# Substitutions in a nanobody against a Nakamurella acetyltransferase

The target is a predicted GNAT-superfamily acetyltransferase from Nakamurella.

Target sequence: MLWSTTQSHPDAARRTIRDPLRAALSPGCVTIPDMTGSKGEHVIEHLEAQRRFRLSVDGAEAAVLDYLERPGVRDVTHTYADPRFRGTGAASELVQRVFDDTRARGLKIVPSCPYIPVWVSRHPDEKDLIAR

Starting nanobody binder, numbered sequentially along the chain: QVQLQESGGGLVQPGGSLRLSCAASGRISEDYASSWFRQAPGKEREFVAVAEWSDDSTFYADSVQGRFTVSRDDAKNTVYLQMNSLKPEDTAVYYCAIIPVDYDVGFQTYWGQGTQVTVSA

Computed backbone of the complex, before any changes:
Amino acid sequence: MLWSTTQSHPDAARRTIRDPLRAALSPGCVTIPDMTGSKGEHVIEHLEAQRRFRLSVDGAEAAVLDYLERPGVRDVTHTYADPRFRGTGAASELVQRVFDDTRARGLKIVPSCPYIPVWVSRHPDEKDLIAR
Amino acid sequence: QVQLQESGGGLVQPGGSLRLSCAASGRISEDYASSWFRQAPGKEREFVAVAEWSDDSTFYADSVQGRFTVSRDDAKNTVYLQMNSLKPEDTAVYYCAIIPVDYDVGFQTYWGQGTQVTVSA
Repeated sequence: MLWSTTQSHPDAARRTIRDPLRAALSPGCVTIPDMTGSKGEHVIEHLEAQRRFRLSVDGAEAAVLDYLERPGVRDVTHTYADPRFRGTGAASELVQRVFDDTRARGLKIVPSCPYIPVWVSRHPDEKDLIAR
Repeated sequence: QVQLQESGGGLVQPGGSLRLSCAASGRISEDYASSWFRQAPGKEREFVAVAEWSDDSTFYADSVQGRFTVSRDDAKNTVYLQMNSLKPEDTAVYYCAIIPVDYDVGFQTYWGQGTQVTVSA
């Protein structure tokens, strides 16, 4: 008996899952994330002691940016994005927040990570934050 | 896996010009951008220029704006850096880089081995 008739997506791939029967198929075996925002809520944290910004989607680390502090600048040395979050814009959203935070603090960016110049080429109004 | 080889460096007088080439061993897709970095003795590597494949978007470091131009020849799988009005402070090893335009498409940055440019009177 199929009990998975859902209201919002009756025949969308639902969950019938990939397997011949049901993922975790008794009522007590179904683990459906029910967290608020579980459908892609992005949380960005600035881990200042670690010199790191992190974007999480439902508790999973989707993108990370590392920097070094130098007088007047943040030297962005590493940027990572998890491919499982393709199409969500996680890396770009994270870089935007790093630029916004850096600007608010009166600092500049040194783009040692090669991704940063590529991102700036797509966001030319942020060019003024790049250190000379 | 892509391998990059820069060439065209050398010794030049201030005010002179050079054109650097970066030949790629594999095809460079539109999901990547081409960039140049440079490293002077005793300094950290610094950004010089980037050009996106999918359109003609470019971005240059302020120190080279108006003097350097990035271009490419897709048939030869080669990227160029035209350097005009060279100054002693442009002296560095120049590196070509191939960078994903978005981490949705890949995470590997490919670097060349570098070519020396020396500008001295």

Every structure and outcome here is a model's prediction, and none comes from an experiment.

## Phe59 to Asn

Does changing the binder's Phe59 to Asn strengthen binding? No, predicted binding gets far weaker. In CDR2, the phenyl ring lies against the target's Pro117, Val120, Ser121, Lys127 and Ile130. Asn keeps only a hydrogen bond to Lys127, and the pose shifts. One polar link is probably poor payment for so much buried surface.

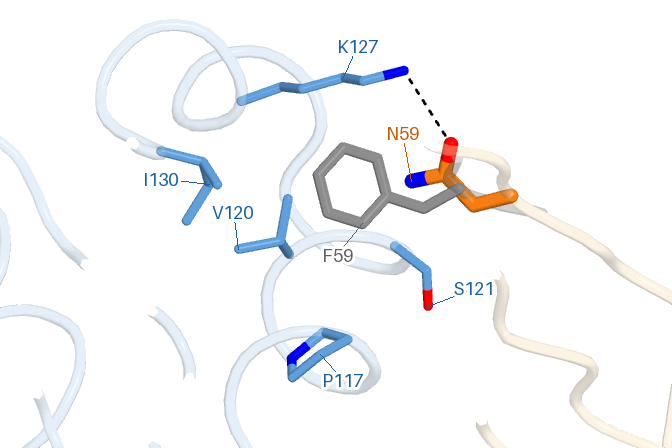
Phe59 to Asn, with the old side chain gray, the new one orange, and target Pro117, Val120, Ser121, Lys127 and Ile130 blue. Only one of the repeated predictions is pictured each time, with dashes for its possible hydrogen bonds; some don't hold up in repeat predictions, and the text doesn't count them.

## Thr109 to Gln

If we keep only improvements, does Thr109 to Gln in CDR3 qualify? It doesn't; predicted binding is flat. Thr grazes the target's Pro114 and the longer Gln rests against it, apparently adding little. The starting sequence remains the best design so far.

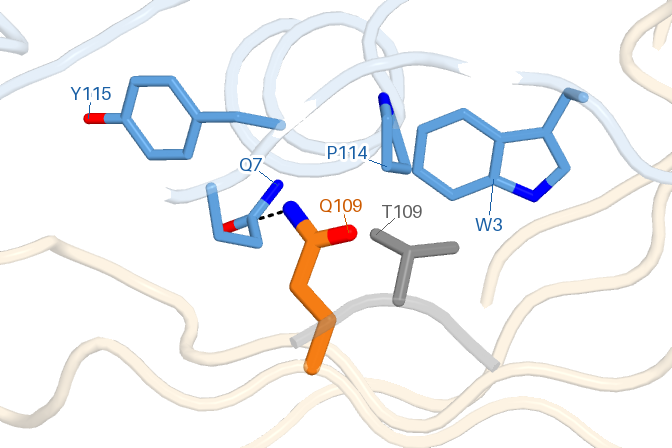
Thr109 to Gln near target Pro114 and Tyr115.

## Tyr103 to Gly

Does Tyr103 to Gly in CDR3 make the association less stable? No, it is predicted to become more stable, and we carry Gly103 forward. Tyr hydrogen-bonds to the backbone of target Thr79 and touches Thr79, Ala81, Ala91 and Tyr115. Gly gives all that up, and in a shifted pose its backbone hydrogen-bonds to target Arg122. The binder's Ile99 and Val101 lose contacts too, so contacts alone hardly explain the gain. Perhaps glycine's flexibility lets the loop settle more comfortably.

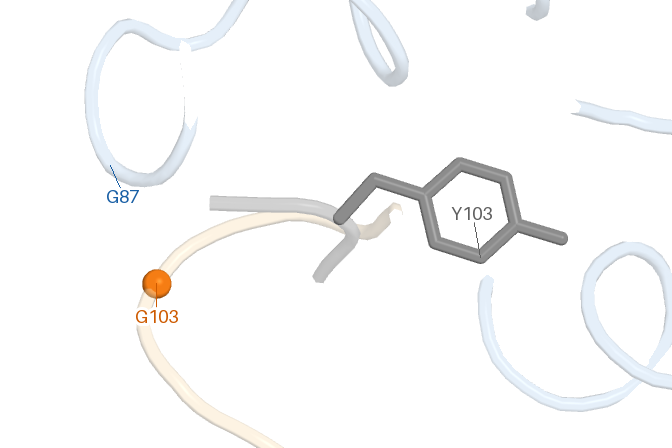
Tyr103 to Gly near target Gly87, with the old binder overlaid on the new pose.

## Val50 to Trp and Val101 to Met

Do Val50 to Trp and Val101 to Met together strengthen binding? No, predicted binding is far weaker, and the variant cannot be placed reliably on the target. Val50 in CDR2 fits against target Pro117 and Val118, while Val101 in CDR3 only brushes Arg122. Trp may be too bulky for that spot, but this step cannot separate the two substitutions.

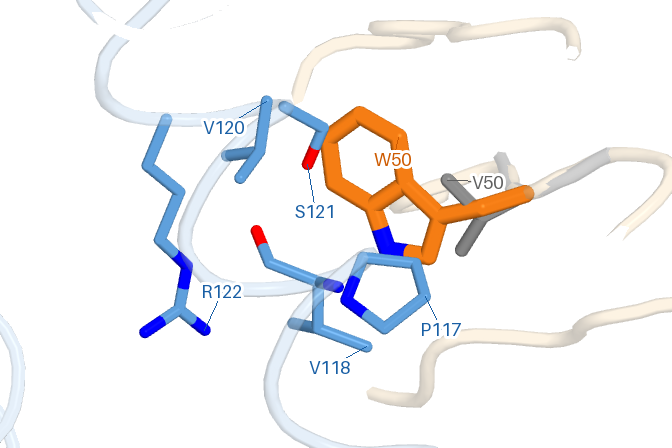
Val50 to Trp, overlaid on the earlier pose beside target Pro117, Val118 and Ser121.

## Ile99 to Phe

Does Ile99 to Phe in CDR3 earn a place? It doesn't; predicted binding drops sharply. Ile touches target Pro114, and Phe reaches Val118 as well. But the pose moves, and although other CDR3 contacts form, the binder's Ser57 leaves target Ser121. The rigid ring may gain its reach at the expense of the overall fit.

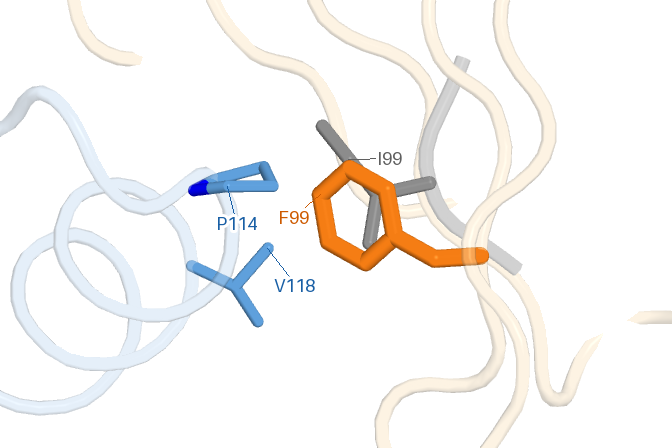
Ile99 to Phe beside target Pro114 and Val118.

## Phe59 to Tyr and Val101 to Gln

Do Phe59 to Tyr and Val101 to Gln make the association less stable? Yes, its predicted stability falls. Tyr keeps most of Phe's partners but loses target Ile130, and Gln gives up Val's faint contact with target Arg122. The added hydroxyl may suit that greasy patch poorly, though this step alone cannot assign the cost.

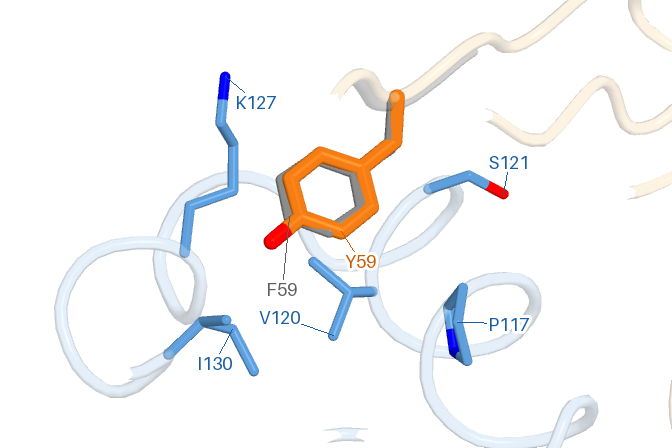
Phe59 to Tyr near target Pro117, Val120 and Ile130, with the old binder overlaid on the new pose.

## Thr58 to Val

Does Thr58 to Val in CDR2 strengthen binding? No, modelled binding gets weaker. Thr lightly touches target Ser121 and Lys127, whereas Val, similar in shape but without the hydroxyl, makes no lasting contact. As the pose shifts, some contacts form, but the binder's Ala33 leaves target Val118 and its Ser57 leaves target Ser121. The hydroxyl may help position this stretch.

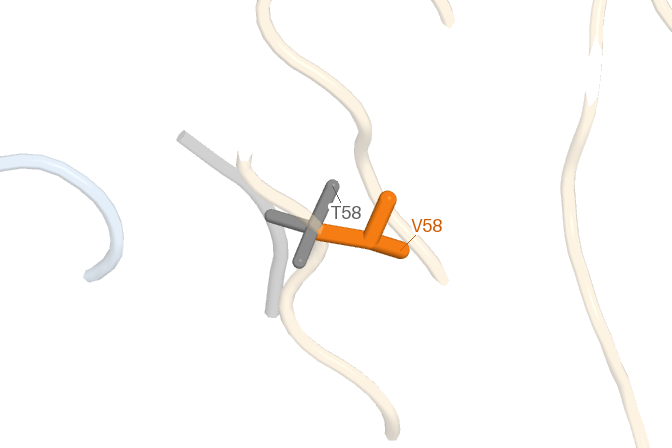
Thr58 to Val, with no target residue close enough to draw.

## Val101 to Gln

Is Val101 to Gln, on its own, worth keeping? It isn't; predicted binding is flat. Val skims target Arg122, and Gln skims both Val118 and Arg122 in a shifted pose. Since Gln is tolerated here, the earlier paired loss probably comes from Tyr59.

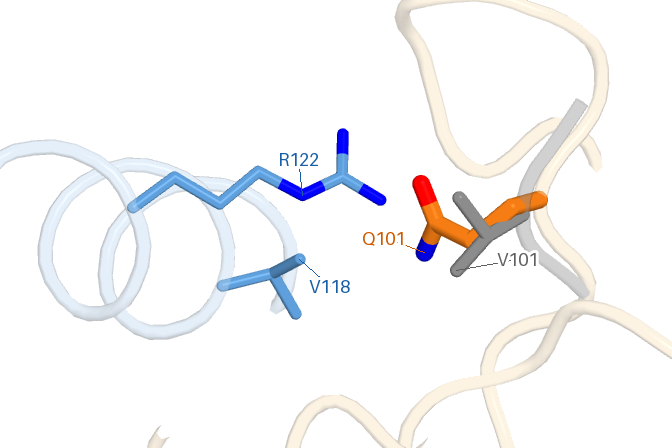
Val101 to Gln near target Val118 and Arg122, with the old binder overlaid on the new pose.

## Gly106 to Ser

Does Gly106 to Ser in CDR3 destabilize the association? No, computed stability rises, and Ser106 joins Gly103 in the best design so far. Gly grazes target Arg86, while Ser grazes Tyr115. The pose shifts and the binder's Ile99 regains target Val118. Ser restricts the backbone more than Gly does, so the benefit may come through loop shape.

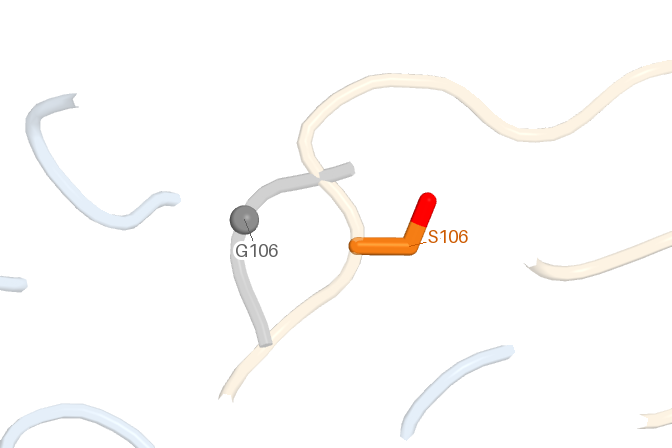
Gly106 to Ser, with the old binder overlaid on the new pose and no target residue close enough to draw.

## Arg27 to Phe

Does Arg27 to Phe in CDR1 strengthen binding? No, predicted binding stays about the same. Neither side chain holds on to the target. The shifted pose adds a salt bridge from the binder's Glu44 to target Arg70, with no evident benefit.

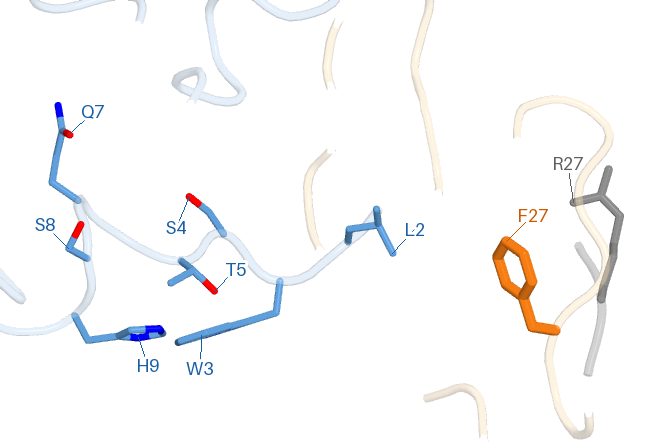
Arg27 to Phe near target Leu2, Trp3 and Ser4.

## Ile28 to Leu

Does the neighboring Ile28 to Leu count as an improvement? It doesn't; predicted binding is level. Neither isomer makes steady contact with the target. The pose shifts and the binder's Gly103 regains its backbone hydrogen bond to target Arg122, which evidently is not enough.

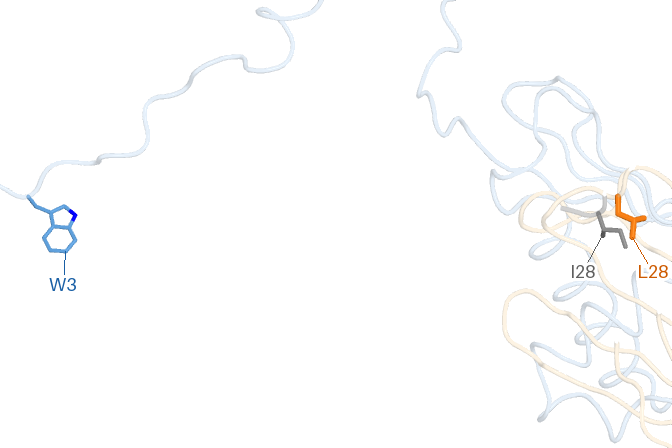
Ile28 to Leu near target Trp3.

## Phe107 to Leu

Does Phe107 to Leu in CDR3 make the association less stable? Yes, it is predicted to. Phe lies against target Arg86, where an aromatic face can suit the flat, charged guanidinium group. Leu finds no lasting partner, and in the shifted pose the binder's Ser57 comes off target Ser121, though Glu52 gains a hydrogen bond there. The ring's breadth seems to matter.

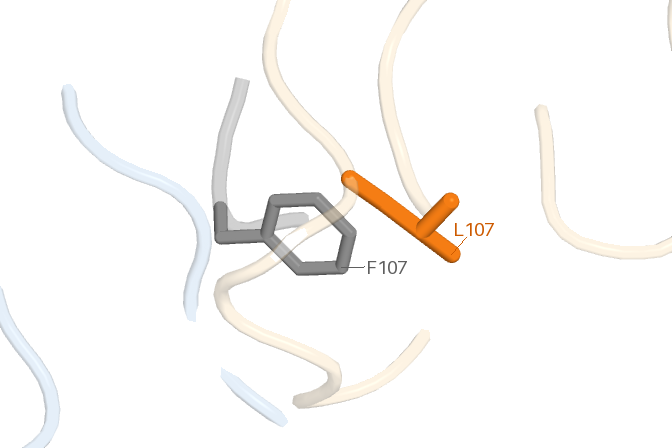
Phe107 to Leu, with the old binder overlaid on the new pose and no target residue close enough to draw.

## Gly26 to Ala and Phe59 to Met

Do Gly26 to Ala and Phe59 to Met strengthen binding? No, predicted binding gets far weaker. Position 26 in CDR1 has no steady target contact either way. Met keeps target Pro117, Val120 and Lys127 but loses Ser121 and Ile130, and the binder's Phe107 slips off target Arg86. Ala26 is not tested alone, but like Asn and Tyr, Met fails to reach Ile130, which makes it the likelier cause.

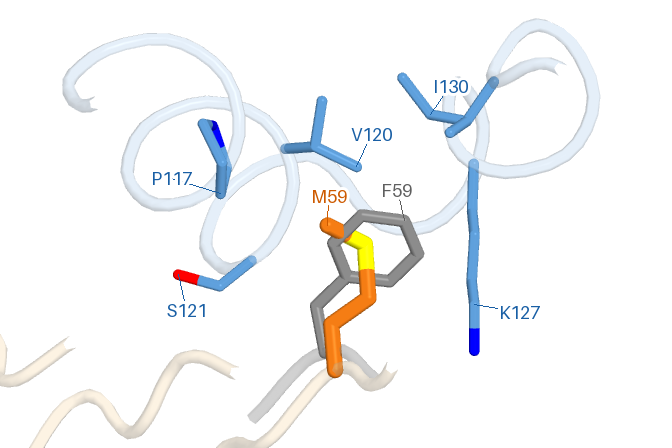
Phe59 to Met beside target Pro117, Val120, Ser121, Lys127 and Ile130.

## Arg27 to Ile

Does Arg27 to Ile deserve to be kept? It doesn't; computed binding is flat. The pose moves, but Ile, like Arg and Phe, never settles on the target. That probably explains why such different side chains fare alike.

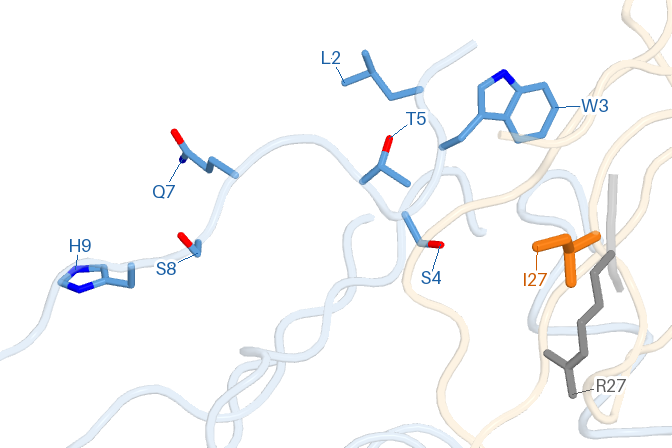
Arg27 to Ile near target Leu2, Trp3 and Ser4.

## Asp102 to Gly

Does Asp102 to Gly in CDR3 loosen the association? No, predicted stability is about the same. Asp rests against target Arg86, and Gly hydrogen-bonds to that arginine through its backbone in a shifted pose. One contact plausibly makes up for the other.

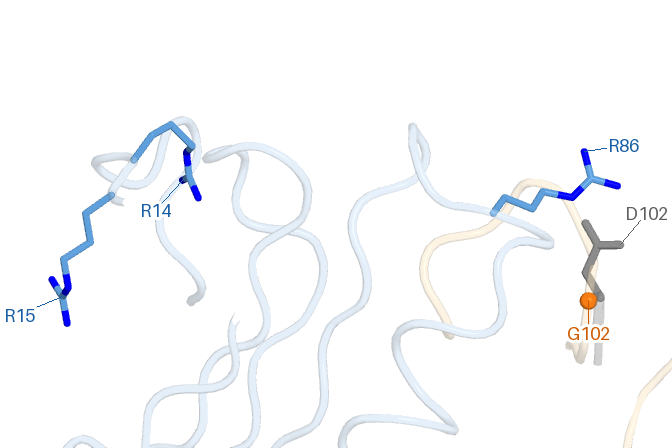
Asp102 to Gly near target Arg14, Arg15 and Arg86.

## Thr109 to Tyr

Does Thr109 to Tyr strengthen binding? No, predicted binding gets weaker. Thr now sits against target Pro114. Tyr keeps that contact, reaches target Cys29 and hydrogen-bonds to the backbone of target Pro27, while the pose shifts. These gains do not explain the loss. Since Gln is tolerated earlier, the stiff ring may simply be harder to accommodate.

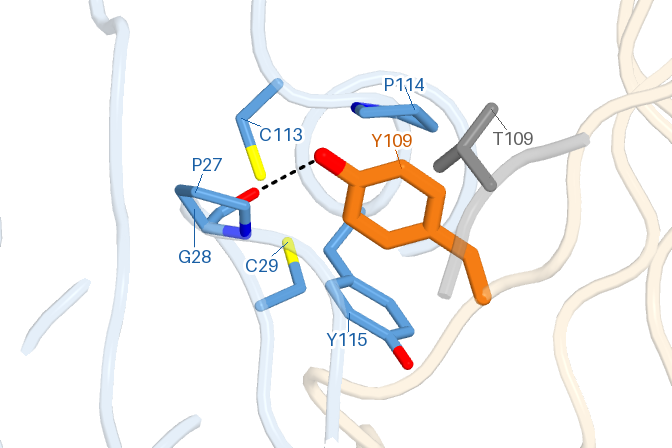
Thr109 to Tyr among target Pro27, Cys29 and Pro114.

## Glu52 to Asp and Val105 to Ile

Do Glu52 to Asp and Val105 to Ile make the cut? They do; predicted binding goes up, and both are carried forward. In CDR2, the shorter Asp keeps Glu's salt bridge to target Arg122, though it packs less against it. In CDR3, Val touches target Ala81, Ala91 and Tyr115, whereas Ile lies along Tyr115, Val118, Trp119 and Arg122. In the new pose, the binder's Phe107 takes over Ala81 and Ala91 and adds Thr79. Fuller nonpolar coverage is a plausible reason, but neither substitution can be credited alone.

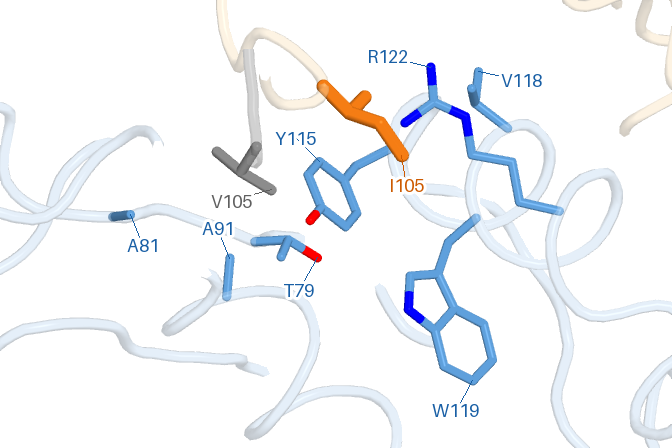
Val105 to Ile among target Ala81, Ala91, Tyr115, Val118, Trp119 and Arg122.

## Ile99 to Val and Asp104 to Gly

Do Ile99 to Val and Asp104 to Gly make the association less stable? Yes, modelled stability falls. Val still touches target Pro114 and Val118, while Gly loses Asp's light contact with target Gly87 and Gly89. As the pose shifts, the binder's Ile105 leaves target Val118 and Trp119, and its Thr58 loses a backbone hydrogen bond to target Lys127. Either substitution could be responsible.

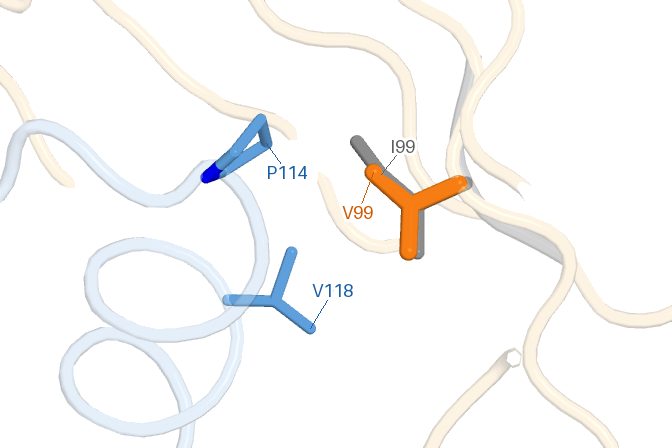
Ile99 to Val beside target Pro114 and Val118, with the old binder overlaid on the new pose.

## What does this target want from a binder?

The best design overall combines Tyr103 to Gly, Gly106 to Ser, Glu52 to Asp and Val105 to Ile. It is predicted to bind far better than the start, with a confidently modelled interface.

Final sequence: QVQLQESGGGLVQPGGSLRLSCAASGRISEDYASSWFRQAPGKEREFVAVADWSDDSTFYADSVQGRFTVSRDDAKNTVYLQMNSLKPEDTAVYYCAIIPVDGDISFQTYWGQGTQVTVSA

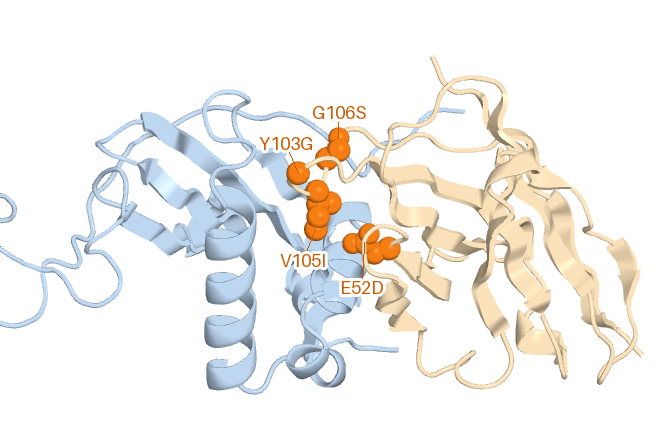
The final complex, with the target pale blue, the binder pale orange and the changed side chains as orange spheres.

The predictions favor nonpolar cover for the target's helical surface from Pro114 to Arg122. The binder supplies it with compact side chains at Ala33, Val50, Ile99 and Ile105, backed by framework Phe37, Phe47 and Trp111. They also favor Phe at binder positions 59 and 107, the first reaching target Val120 and Ile130, the second spreading over target Thr79 to Ala81, Arg86, Ala91 and Tyr115.

Around this core, the binder's acidic Asp52, Glu44 and Glu46 pair with target Arg122, Arg70 and Arg132 respectively, and small polar Ser54, Ser57 and Thr58 make hydrogen bonds. Gly103 and Ser106 are favored in CDR3, probably for the loop shape they allow.

The predictions argue against replacing either of those two phenylalanines, removing the hydroxyl at binder position 58, or adding rings at 99, 109 and possibly 50. The substitutions tried at CDR1 positions 27 and 28 offer nothing, and extra contacts are no guarantee of better predicted binding.